The surface we are looking at belongs to Prp, a ribosomal processing cysteine protease from Staphylococcaceae. It brings together a helical stretch, neighboring strands and a short loop, and in the models it was covered by a 118-residue nanobody.

Here is the target: MINVMIHMNDDAEVTQLTMDGHADYDEYGKDLVCAGASAVVIGGINAIMKLSDDTPTLDMDEERGFIDIKPFDIHDDKSQLILQTIIVSLVTIQESYGEFINIQYK

And here is the starting binder: QWQLVESGGGLVQAGGSLRLSCTASGFNFALFGMGWYRQTAGNEREWVAFISMLGSTKYADSVKGRFTISRDNAKNTVYLQMNSLKPEDTAVYYCATEDNFTGEIYSWGQGTPVTVSS

Predicted complex (target, then binder):
Amino acid sequence: MINVMIHMNDDAEVTQLTMDGHADYDEYGKDLVCAGASAVVIGGINAIMKLSDDTPTLDMDEERGFIDIKPFDIHDDKSQLILQTIIVSLVTIQESYGEFINIQYK
Amino acid sequence: QWQLVESGGGLVQAGGSLRLSCTASGFNFALFGMGWYRQTAGNEREWVAFISMLGSTKYADSVKGRFTISRDNAKNTVYLQMNSLKPEDTAVYYCATEDNFTGEIYSWGQGTPVTVSS
């Protein structure tokens, strides 16, 4: 099971996104979802660093398949748009593969 | 704070139409699913309709073909268009903010009463 946790503040800005279990290839069909979720999140992180003025804090564990991203400037419009794009993309995956991915908000 | 305010309820004759609105504040409306529920006296709330953040819709069998859920993210508003109303549709209608996949309820509105007379 891929687990995504999205943290939001009282002004509805995304303050943190974590994902784990996306490197666990022990189930048929889950490999495709893991690859898709990884591409969305890692590609989005690179987009934030290349296309926005934000320099997010990253914590990653490749062996466990863990990613933690916190925007440094939560008011950067471009980084917020990219974070929301990541969320939309993960929900898109979940609509077709919901038995493999769980998305929660805090 | 997550707030939902319903409006548009009232009295209508059978066969008529009403449009309910639910305006959200205090959270990022565009990232969540939204649902409509209804409740009659002495009964549990009954699910009526759902719309995901992506626009996918689902309806209870009792309202399919008569009710339409929609959303306007620019206005932070979800709508329920209720056509061909029946006395059985009489209830207090509630909107809810929901998880896009599981339907877990994060917040409820206060409700708007709908009465359908014969």

All structures and changes in binding were computed, and none was measured. A script chose the binder substitutions, building each candidate from the current lead, the best design up to that point. Residues are numbered sequentially along each chain, without an antibody numbering scheme.

## Candidate 1: position 58

We began with threonine in place of Lys58, a binder CDR2 residue with no stable target contact. Predicted recognition of the target was about equal to that of the starting design, which remained the lead. Threonine made no lasting contact either, which probably explains the indifference.

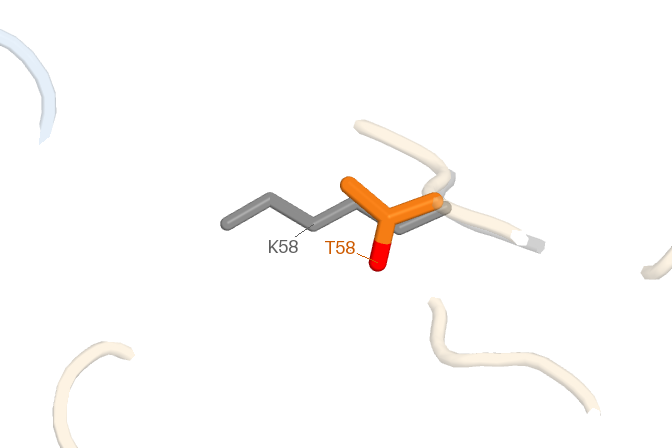
Threonine in place of Lys58, with no target residue near enough to draw; close-ups show old side chains gray, new ones orange and target residues blue. In every panel, a dashed line is a polar contact in that particular model; the description keeps to bonds found in a majority of the models.

## Candidate 2: position 106

Next came valine in place of Tyr106, in CDR3, where the tyrosine only grazed the target's Tyr105. The predicted effect on binding was strongly unfavorable, and the lead stood. No reliable binding pose emerged. So light a contact hardly explains the loss, though a short, branched side chain may have supported the loop poorly.

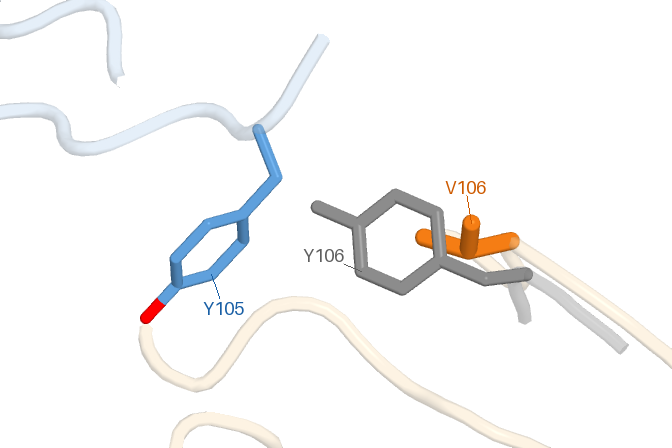
Valine in place of Tyr106, beside target Tyr105.

## Candidate 3: position 100

This candidate had phenylalanine in place of Asn100, a CDR3 residue resting against the target's Val91. It was predicted to perform far worse than the current lead and was dropped. The binder could not be placed with confidence, perhaps because there was too little room for a ring against the helix.

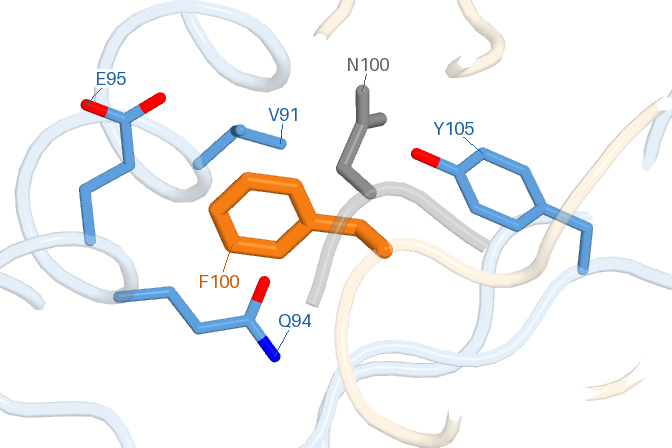
Phenylalanine in place of Asn100, overlaid on the earlier pose with target Val91, Gln94, Glu95 and Tyr105.

## Candidate 4: position 101

Next door came tyrosine in place of Phe101, whose ring lay against the target's Gln94 and Gly98. Predicted affinity improved, and this became the current lead. Tyrosine kept both contacts, while binder Leu31 lost its contact with target Met8. The added hydroxyl may have suited these polar surroundings, but no new hydrogen bond accounted for the gain.

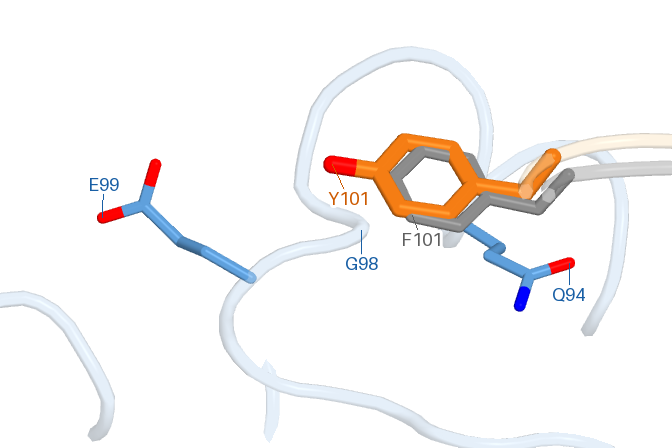
Tyrosine in place of Phe101, with target Gln94, Gly98 and Glu99.

## Candidate 5: position 53

In CDR2 we had glutamate in place of Met53, which nestled against the target's Val88 and Val91. Modelled recognition was far poorer, so methionine stayed. There was no trustworthy pose to inspect, but burying a negative charge against two valines would probably be costly, since their side chains cannot replace the water it sheds.

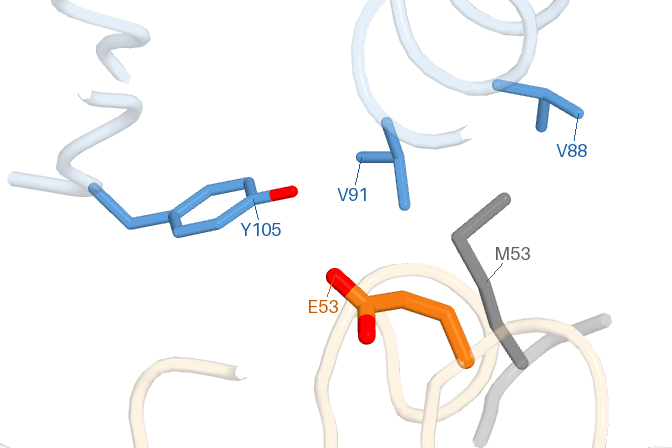
Glutamate in place of Met53, with target Val88, Val91 and Tyr105.

## Candidate 6: positions 52 and 56

Two substitutions came together: leucine in place of Ser52 and asparagine in place of Ser56. In the lead, Ser52 brushed the target's Glu95, and Ser56 hydrogen-bonded to it. The computed verdict was unfavorable, and both serines stayed.

Leucine still brushed the glutamate, but asparagine made no stable contact, and binder Leu54 also lost touch with it. A loosened hold on that glutamate was the likely cause, though neither substitution could be blamed alone.

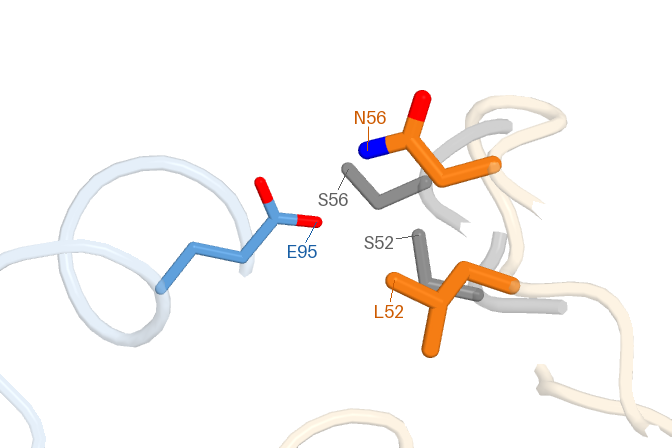
Leucine in place of Ser52 and asparagine in place of Ser56, with target Glu95.

## Candidate 7: positions 53, 56 and 101

Here we had tyrosine in place of Met53, tyrosine in place of Ser56 and histidine in place of Tyr101. On the target, the old residues had touched Val88 and Val91, Glu95, and Gln94 and Gly98, respectively. The candidate performed far worse than the current lead in the prediction and was set aside. Its pose was uncertain. Two new rings may have crowded the helix, but the three effects could not be separated.

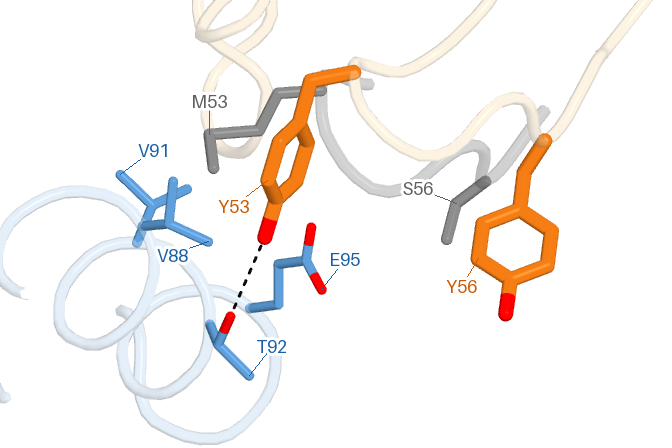
Tyrosines in place of Met53 and Ser56, with target Val88, Val91, Thr92 and Glu95.

## Candidate 8: positions 30 and 98

This candidate paired arginine in place of Ala30, in CDR1, with glutamine in place of Glu98, in CDR3. Neither old residue consistently touched the target. Computed affinity rose, and both were carried forward.

The new residues made no stable contacts either, although binder Asn28 gained packing and a hydrogen bond to the backbone at target Ala12. Both substitutions made the binder more positive, which might suit a site with several acidic residues, but neither was tested alone.

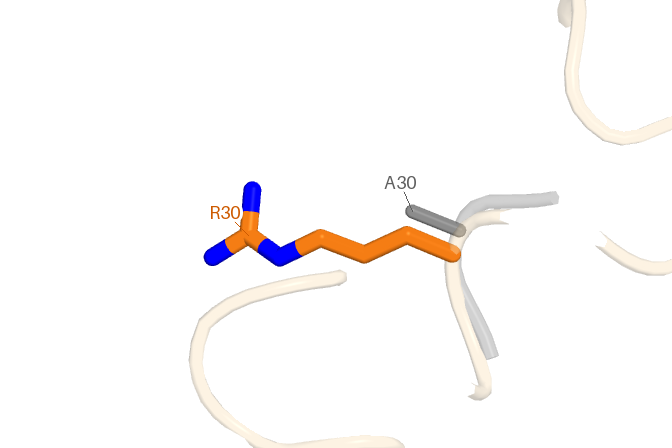
Arginine in place of Ala30, with no target residue close enough to show.

## Candidate 9: position 32

Then came leucine in place of Phe32, a CDR1 ring touching the target's Met8 and Tyr105. Predicted recognition was poorer than in the current lead, so phenylalanine stayed. Leucine reached only the tyrosine. Binder Trp2 picked up the methionine, and binder Leu31 and Asn100 gained hydrogen bonds to the tyrosine, but these apparently could not replace one broad ring spanning both partners.

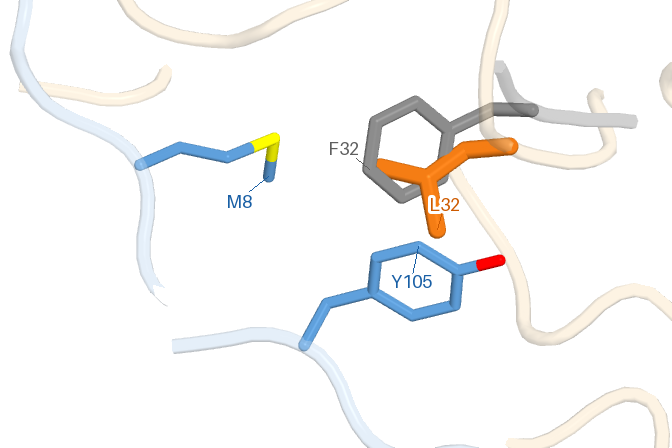
Leucine in place of Phe32, with target Met8 and Tyr105.

## Candidate 10: position 102

Back in CDR3 came asparagine in place of Thr102, which had no regular partner on the target. The predicted effect was favorable, giving a new lead.

The asparagine hydrogen-bonded to the target's own Asn102, probably helped by the longer reach of its amide. Binder Asn100 and the backbone of binder Leu31 also bonded to target Tyr105. Meanwhile, target Gln84 gained contact with that leucine and lost a hydrogen bond to binder Asn28.

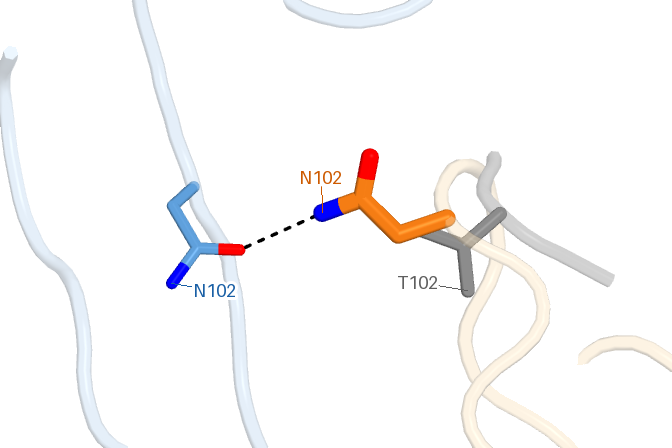
Asparagine in place of Thr102, with target Asn102.

## Candidate 11: position 54

This candidate carried asparagine in place of Leu54, which lay across Val91, Thr92 and Glu95 on the target helix. It was expected to perform far worse than the current lead, and leucine stayed. No dependable pose was found. A polar amide was presumably a poor replacement for the hydrocarbon covering that patch.

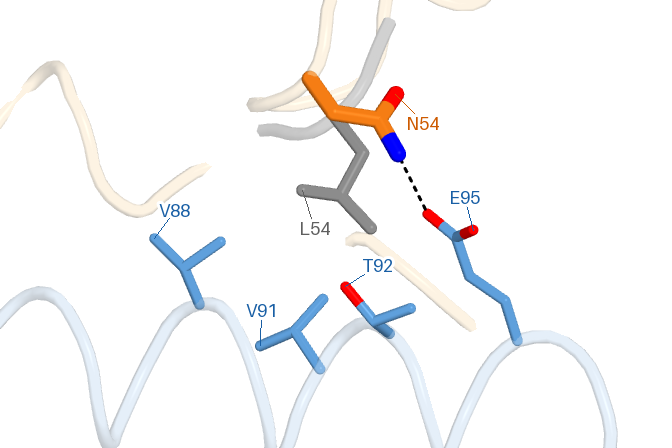
Asparagine in place of Leu54, with target Val88, Val91, Thr92 and Glu95.

## Candidate 12: position 52

Next was asparagine in place of Ser52, which in this lead hydrogen-bonded to the target's Glu95. Predicted affinity fell sharply, and the lead was unchanged. The model settled on no convincing pose. Asparagine can also donate hydrogen bonds, so size or geometry seemed the likelier problem.

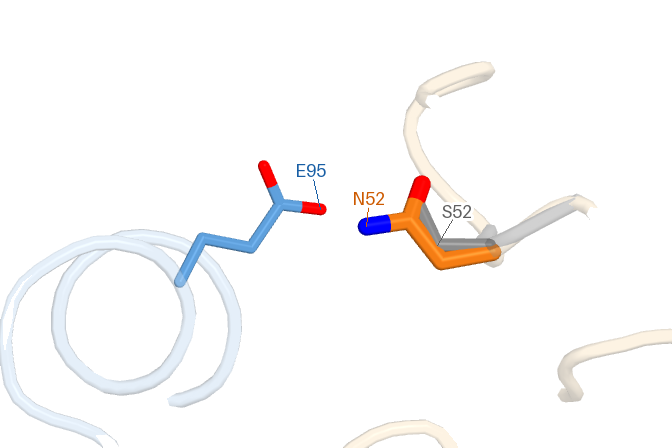
Asparagine in place of Ser52, overlaid on the earlier pose with target Glu95.

## Candidate 13: position 28

In CDR1 came tryptophan in place of Asn28, which touched the target's Met8 and Ala12 and hydrogen-bonded to the alanine's backbone. Computed recognition was far poorer, so asparagine stayed.

Tryptophan kept those contacts and added target Val14 and Ile87. Elsewhere, however, binder Leu31 and Ser56 lost their hydrogen bonds to target Tyr105 and Glu95, and binder Leu54 left target Val91. The bulky ring may have gained its local contacts by shifting the rest of the interface.

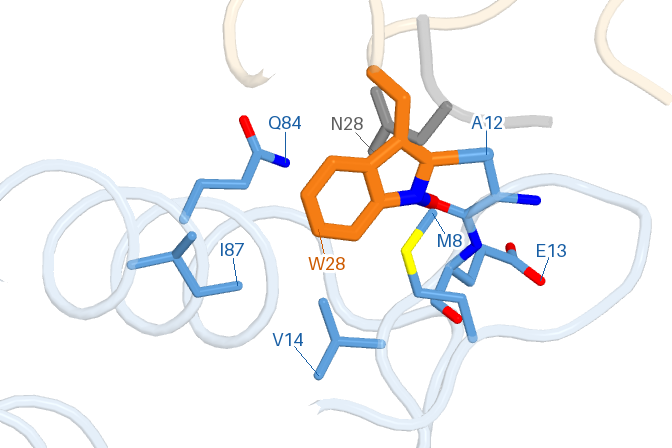
Tryptophan in place of Asn28, with target residues including Met8, Ala12, Val14 and Ile87.

## Candidate 14: positions 100 to 102

Three neighbors changed together: serine in place of Asn100, phenylalanine in place of Tyr101 and glycine in place of Asn102. Between them, the old residues had engaged the target's Val91, Gln94, Gly98, Asn102 and Tyr105. The prediction was strongly unfavorable, and none was kept.

Serine still touched target Val91 but bonded to Gln94 instead of Tyr105. Phenylalanine met target Gln94 and Glu95, glycine made no lasting contact, and CDR1 lost contacts too. Undoing two earlier gains probably contributed, although the individual shares were unknown.

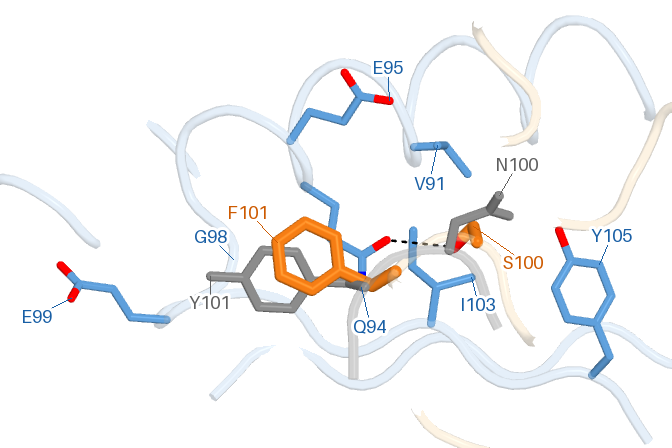
Serine in place of Asn100 and phenylalanine in place of Tyr101, with target residues including Val91, Gln94, Glu95, Gly98 and Tyr105.

## Candidate 15: positions 26, 53 and 106

This candidate combined threonine in place of Gly26, leucine in place of Met53 and histidine in place of Tyr106. On the target, glycine had skimmed Asp10, methionine had covered Ile87, Val88 and Val91, and tyrosine had leaned on Tyr105 and bonded to its backbone. The candidate was predicted to outperform the current lead and replaced it.

Threonine still skimmed the aspartate, leucine touched only target Val91, and histidine kept the packing without the bond. Binder Trp2, Phe27 and Asn28 newly engaged target Asp10, while hydrogen bonds to target Ala12 and Asn102 disappeared and binder Leu31 left target Ile87. A better fit of CDR1 to the target loop might explain the gain, but no single substitution could be credited.

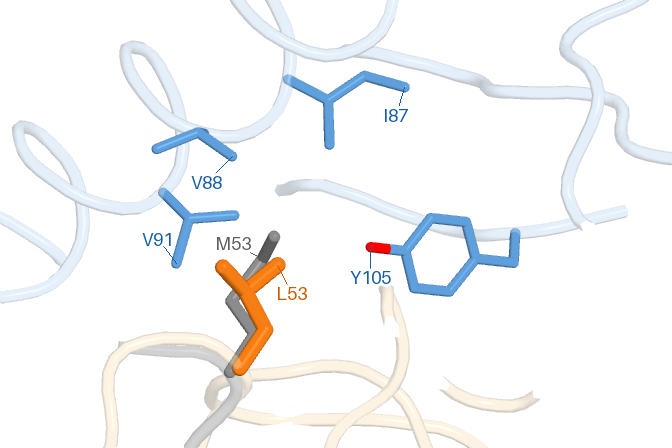
Leucine in place of Met53, with target Ile87, Val88, Val91 and Tyr105.

## Candidate 16: position 53

Then we had arginine in place of Leu53, which sat against the target's Val91. Modelled affinity declined steeply, and leucine stayed. As with glutamate, no reliable pose emerged, suggesting that this hydrophobic patch accepted neither sign of charge.

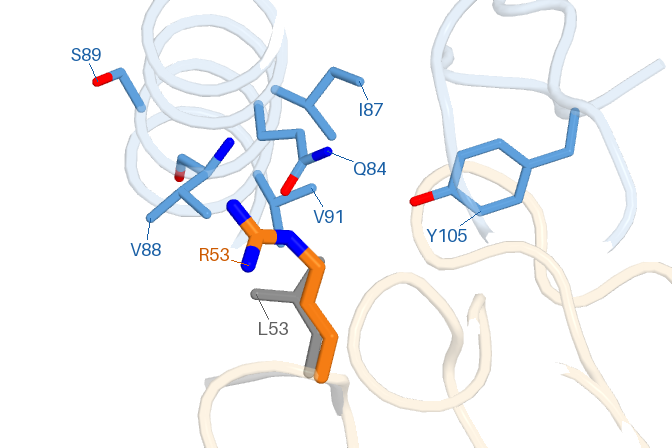
Arginine in place of Leu53, overlaid on the earlier pose with target residues including Ile87, Val88 and Val91.

## Candidate 17: position 106

A reversal put tyrosine in place of His106, which rested on the target's Tyr105. Predicted recognition about matched the current lead, so histidine stayed.

Tyrosine kept the packing and bonded to that residue's backbone, while binder Asp99 lost its own bond there. The bond between the two chains' Asn102 residues returned. Either ring seemed to serve, suggesting that the gain in candidate 15 came from one or both of its other substitutions.

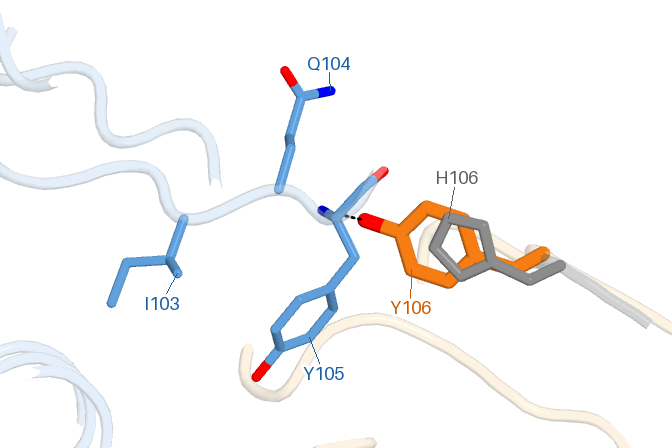
Tyrosine in place of His106, with target Ile103, Gln104 and Tyr105.

## Candidate 18: positions 28, 31 and 56

Here we had lysine in place of Asn28, histidine in place of Leu31 and histidine in place of Ser56. On the target, asparagine had engaged Asp10, Asp11 and Ala12, leucine had met Met8, Gln84 and Tyr105, and serine had bonded to Glu95. The computed effect on binding was strongly unfavorable, and the lead stood.

Lysine touched only target Met8. Binder His31 contacted target Met8, Gln84, Ile87 and Tyr105, and binder His56 kept the glutamate bond. But binder Trp2, Phe27 and Arg30 all lost contacts with the target loop. That release plausibly drove the decline, whichever substitution caused it.

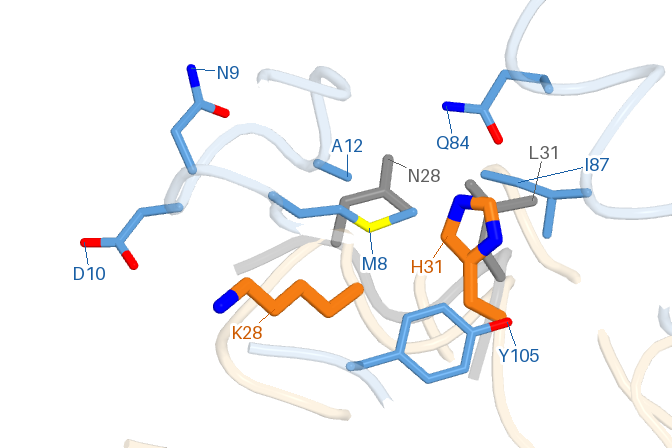
Histidine in place of Leu31 and lysine in place of Asn28, with target residues including Met8, Asp10, Ala12, Gln84 and Tyr105.

## What the predictions favored

The best design was candidate 15, with a confidently modelled interface and far better predicted binding than the start. It carried Thr26, Arg30, Leu53, Gln98, Tyr101, Asn102 and His106.

Here is its sequence: QWQLVESGGGLVQAGGSLRLSCTASTFNFRLFGMGWYRQTAGNEREWVAFISLLGSTKYADSVKGRFTISRDNAKNTVYLQMNSLKPEDTAVYYCATQDNYNGEIHSWGQGTPVTVSS

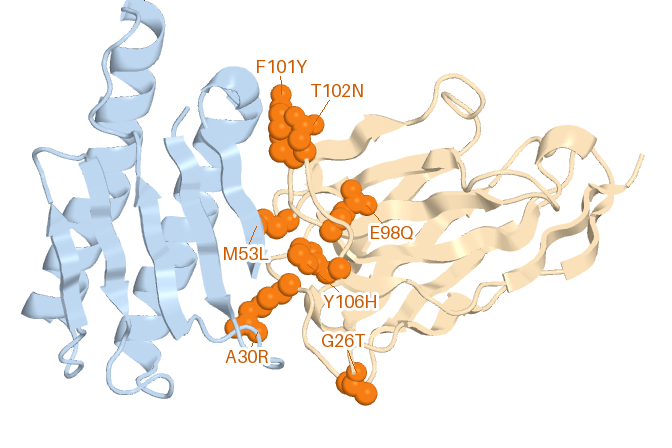
The final complex, with the target pale blue, the binder pale orange and side chains that differ from the start as orange spheres.

Along the target helix, the predictions favored hydrophobic side chains at binder positions 53 and 54 over target Val91, with small serines at 52 and 56 bonding to target Glu95. In CDR3, they favored a compact asparagine at 100, tyrosine at 101, asparagine at 102, and either histidine or tyrosine at 106 against target Tyr105. In CDR1, they favored Phe32 spanning target Met8 and Tyr105, with Leu31 beside it and Asn28 holding the target loop around Asp10.

They argued against charge at binder position 53, a polar amide at 54, anything larger than serine tried at 52, bulky rings at 28 or 100, and losing the ring at 32 or 106. Above all, they favored keeping the target's helix, strands and loop engaged together over adding contacts at any one spot.